# Nanobody mutations against the endoribonuclease YbeY

Target, bacterial endoribonuclease YbeY: MNTGKFNRVNFEINKLTPDKTSVVFLKKIAENTVKIIKLKGFNEISIAIVCNTRMKNLNRKYRGKNETTDVLAFDYGEIFICLPQAKRQAKKIKHSLKKELAILLIHGILHLAGYNDRTKSGYNKMVKLQEDLCQRTI

Starting nanobody, numbered sequentially along the chain: QVQLQESGGGLVQAGGSLRLSCKASGITFSTYWMTWYRQAPGKERELVALINDKGGTDTVDSVKGRFTISRDNVQNTVYLEMNNLKPEDTAVYYCNAFNLYTGGDYWGQGTQVTVSS

All structures and binding effects here come from a computer model, not from measurement.

## N52S and F98W

The double mutant N52S/F98W gives a predicted gain over the starting nanobody. In CDR3, W98 keeps the phenylalanine's packing against target N57 and K61 and extends it to L58 and Y62. In CDR2, S52 gives up hydrogen bonds to target Y76 and E78 and only grazes them. The larger ring may outweigh that loss by covering more helical surface, but neither mutation is tested alone. This mutant becomes the current lead.

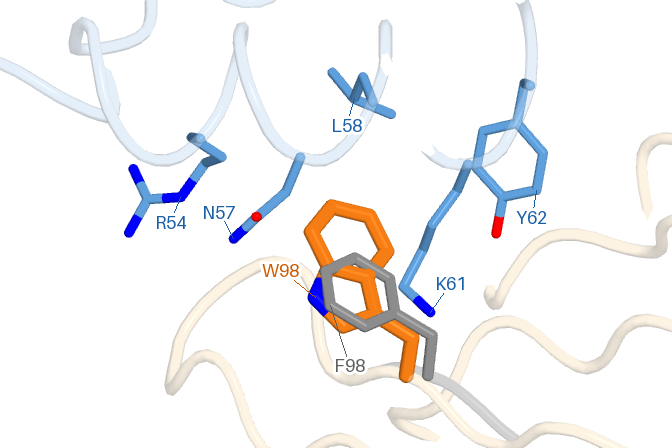
F98W beside target R54, N57, L58, K61 and Y62, with the old side chain gray, the new one orange and target residues blue. Throughout, dashed lines are the polar contacts of just the one model drawn; the text counts only contacts that most of the models share.

## L50A

Predicted binding is reduced by L50A. The CDR2 leucine lies against target Y62 and F74, whereas alanine reaches only Y62, and binder L100 also loses contact with target L58. A methyl group is probably too small to cover this aromatic patch. The current lead keeps L50.

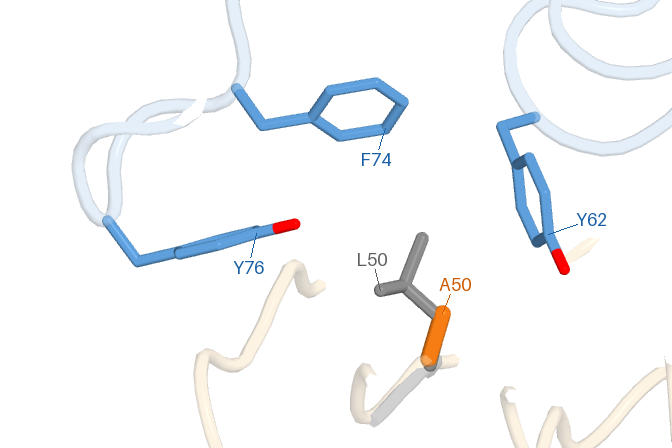
L50A with target Y62, F74 and Y76.

## W98T and L100E

Together, W98T and L100E in CDR3 cause a large predicted loss and are dropped. The mutant cannot be placed reliably, so only the old contacts are informative: W98 spans target N57, L58, K61 and Y62, and L100 rests on target R54, L58 and F80. Shrinking the ring and putting a charge beside hydrophobic residues could each be costly.

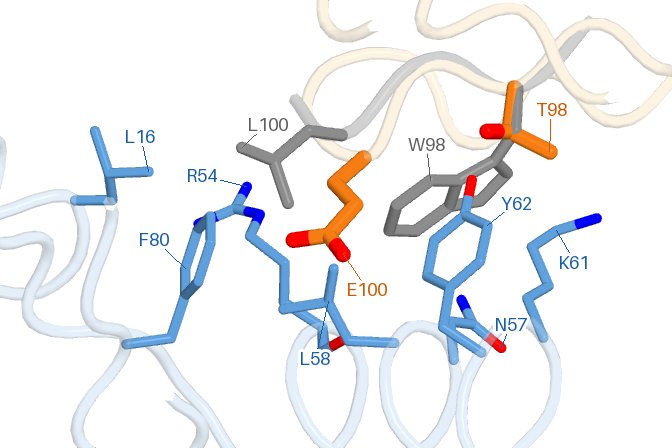
W98T and L100E overlaid on the current lead's pose, with target L16, R54, N57, L58, K61, Y62 and F80.

## L50F

L50F is computed to be favorable and joins the current lead. Phenylalanine retains the contacts with target Y62 and F74 and adds Y76. Taken with the alanine result, this suggests that the aromatic patch rewards a larger hydrophobic side chain at binder position 50.

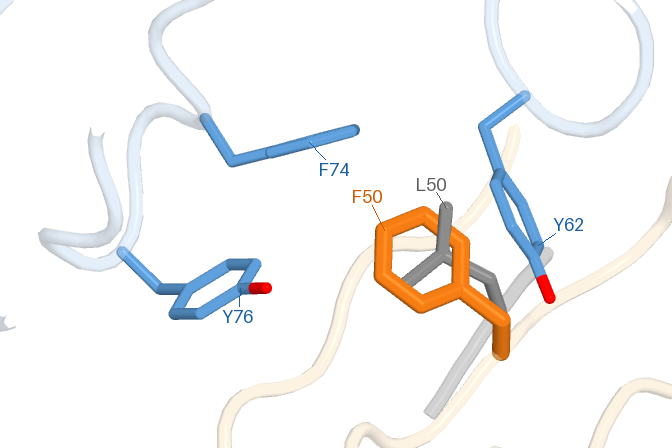
L50F with target Y62, F74 and Y76.

## K54R

With K54R in CDR2, predicted binding is essentially unchanged. The lysine forms a salt bridge to target E12 and lies against S46 and E78. Arginine preserves these contacts, adding a salt bridge to target E44 and a hydrogen bond to S46. The cost of stripping water from these polar groups may cancel the benefit. K54 stays.

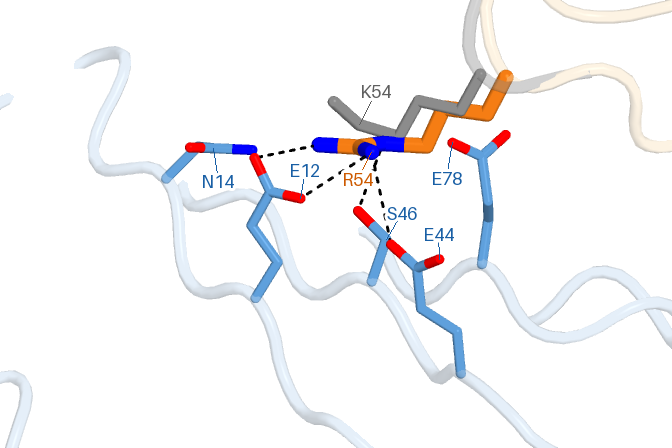
Binder K54R with target E12, N14, E44, S46 and E78.

## Y101R

Y101R in CDR3 improves predicted binding and is carried forward. Arginine loses the tyrosine's contact with target L16 but keeps the backbone hydrogen bond to target R54. That target residue also gains packing from binder W98 and a backbone hydrogen bond from T102, while losing packing from L100. The benefit may therefore come from the loop settling differently, since the new side chain shows no contact of its own.

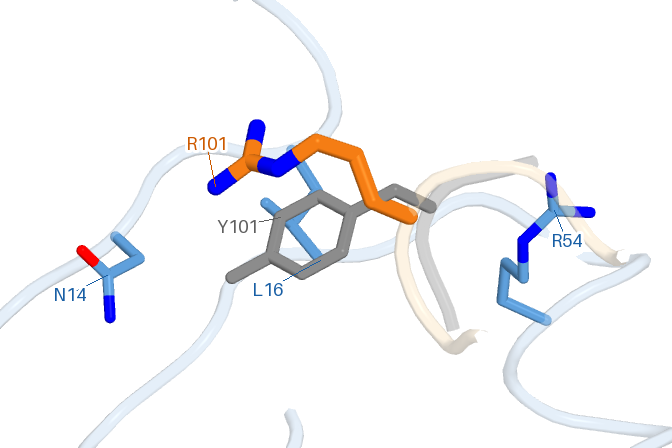
Y101R with target N14, L16 and R54.

## D58L and T102S

Combining D58L with T102S makes little difference to predicted binding. In CDR2, the aspartate has no stable partner, while leucine reaches target F74. In CDR3, serine keeps the threonine's hydrogen bond to target R54, as expected for a bond made through the backbone. Neither mutation is adopted.

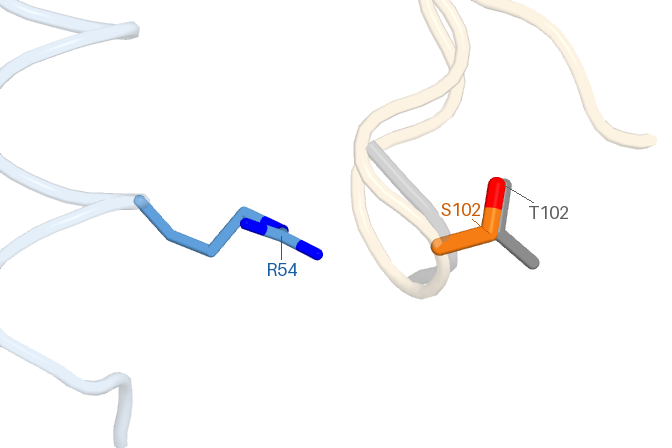
T102S with target R54.

## G56P

G56P is computed to be unfavorable, so the current lead retains glycine. This CDR2 position goes from brushing target Y76 to packing against it, and binder D53 is no longer close to the like charge of target E78. However, binder L100 loses its contact with target L58. Proline's rigid backbone may shift how the nanobody sits, outweighing the local benefits.

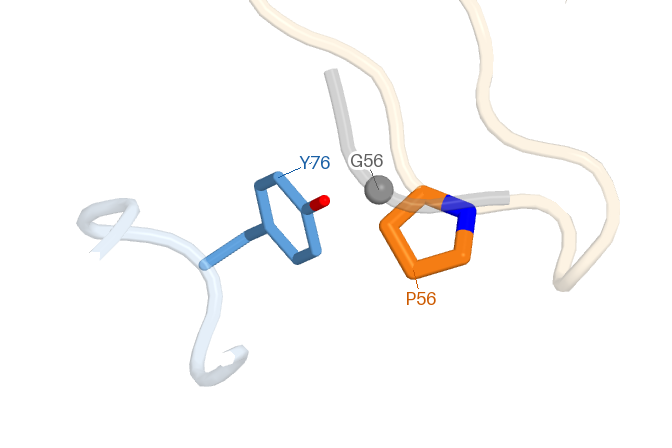
G56P with target Y76.

## W33L and K54F

Predicted binding falls sharply for W33L/K54F, and the pair is discarded. In the current lead, W33 in CDR1 contacts target L58, Y62, F74 and F80, while binder K54 pairs with target E12. The mutant has no dependable modelled placement. Reduced hydrophobic coverage, removal of the salt bridge or both could be responsible.

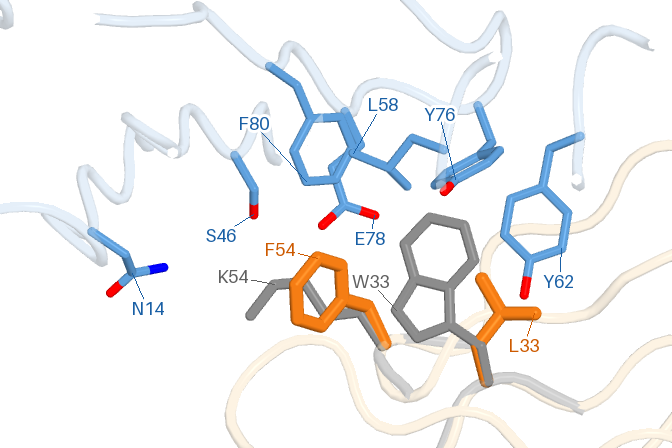
W33L and K54F overlaid on the current lead's pose, with target N14, S46, L58, Y62, Y76, E78 and F80.

## W33F and T102S

The W33F/T102S mutant is computed to be about neutral and is not kept. Of the tryptophan's partners, F33 retains only target Y62, while binder S52 picks up packing against target Y76. S102 again maintains the backbone bond to target R54. The contacts do not fully explain why losing so much packing is tolerated, though a smaller aromatic ring may suffice here.

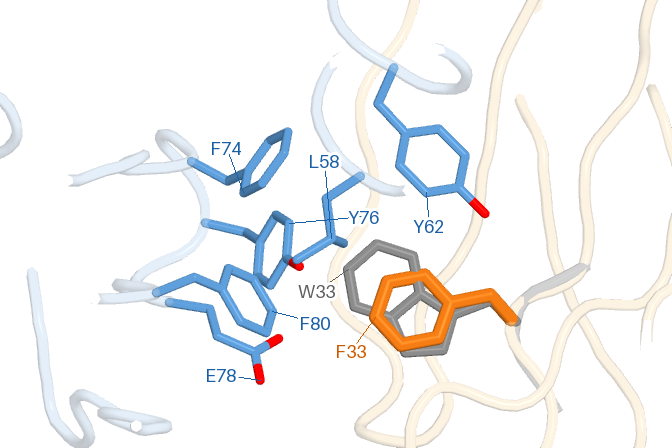
W33F with target L58, Y62, F74, Y76, E78 and F80.

## R101E and D105Y

A large predicted loss follows from R101E with D105Y, both in CDR3. The current lead has a backbone hydrogen bond from R101 to target R54 and a salt bridge from D105 to target K61. Tyrosine cannot form that bridge, and reversing the charge at position 101 may disturb the loop. With the mutant's placement uncertain and neither mutation tested alone, the cause is unresolved. Both are dropped.

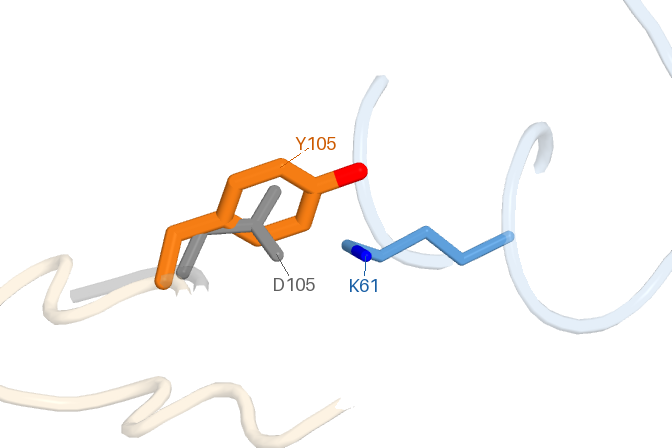
D105Y overlaid on the current lead's pose, with target K61.

## D58L

On its own, D58L leaves predicted binding about where it was. Leucine again touches target F74, where aspartate makes no lasting contact. Binder W33 and F50 already cover that ring, so further packing may add little. The current lead keeps D58.

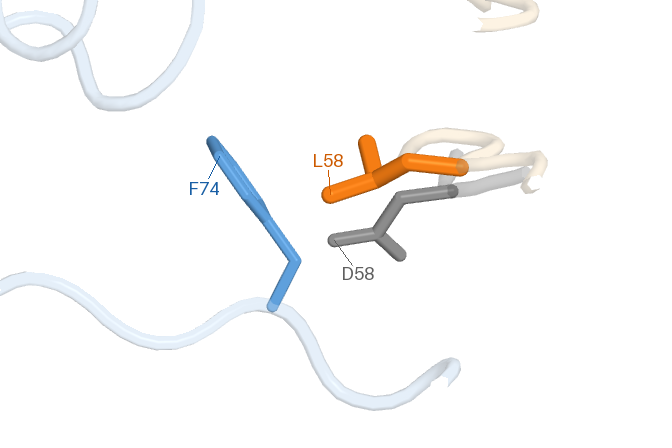
Binder D58L with target F74.

## G56S and W98S

G56S paired with W98S is computed to be strongly unfavorable and is set aside. No reliable complex emerges for the mutant. In the current lead, G56 only skims target Y76, whereas W98 lies across target R54, N57, L58, K61 and Y62. Losing the tryptophan is the likelier cause, in line with W98T/L100E, although neither mutant isolates it.

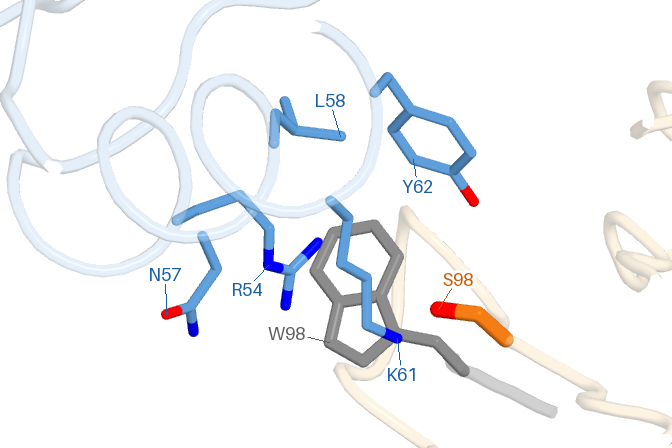
W98S with target R54, N57, L58, K61 and Y62.

## D53E

D53E in CDR2 brings no appreciable predicted gain or loss. Aspartate sits near the negative charge of target E78, while glutamate has no persistent target contact, and binder S52 gains a hydrogen bond to E78. These changes look helpful but apparently matter little. D53 is retained.

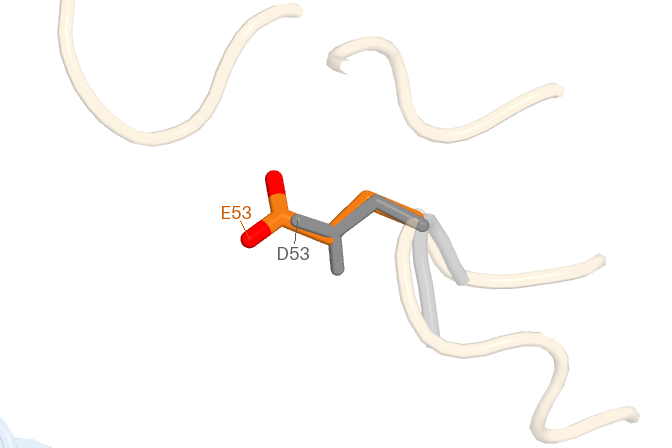
D53E, with no target residue near enough to be drawn.

## G103T

Predicted binding is greatly reduced by G103T in CDR3, and the mutation is rejected. Glycine makes only glancing contact with target R54, and threonine has no steady partner. The losses appear elsewhere: binder T35 stops packing against target Y62, and binder Y37 and N96 lose their hydrogen bonds to target K61. Glycine probably permits a loop shape that a branched residue disrupts.

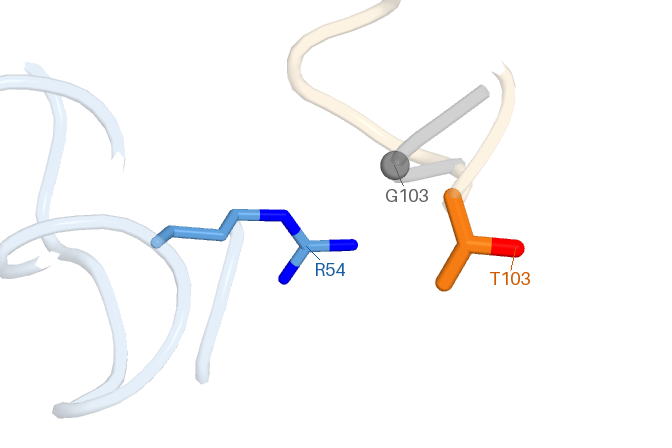
G103T with target R54.

## Final design: L50F, N52S, F98W and Y101R

The best design carries these four mutations and shows a large predicted gain over the start, with moderate confidence in its modelled interface.

Final sequence: QVQLQESGGGLVQAGGSLRLSCKASGITFSTYWMTWYRQAPGKERELVAFISDKGGTDTVDSVKGRFTISRDNVQNTVYLEMNNLKPEDTAVYYCNAWNLRTGGDYWGQGTQVTVSS

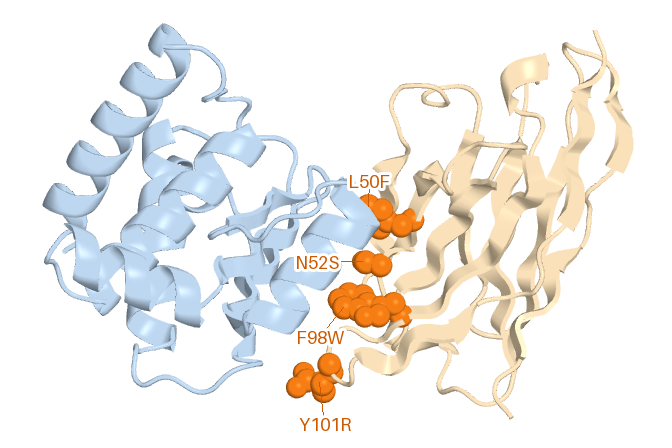
The final complex, with the target pale blue, the binder pale orange and side chains that differ from the start as orange spheres.

## What YbeY wants from a binder

The predictions favor broad hydrophobic coverage of target L58, Y62, F74, Y76 and F80. On the binder, this means tryptophan at 98, phenylalanine at 50, leucine at 100 and an aromatic ring at 33, where phenylalanine appears tolerable. T35 and L47 add packing around target Y62.

Around this core, the favored designs hold target K61 through binder Y37, N96 and an acidic D105, and target R54 through the backbone of binder residues 100 to 102. Arginine is preferred to tyrosine at 101, and either lysine or arginine at binder position 54 pairs with target E12.

The predictions disfavor alanine at 50, proline in place of G56 and threonine in place of G103. Double mutants also warn against small residues at 98, leucine at 33, acids at 100 or 101, and removing the salt bridges of K54 or D105, though these effects are not separated. Extra contacts from binder positions 54 and 58 bring no clear predicted gain.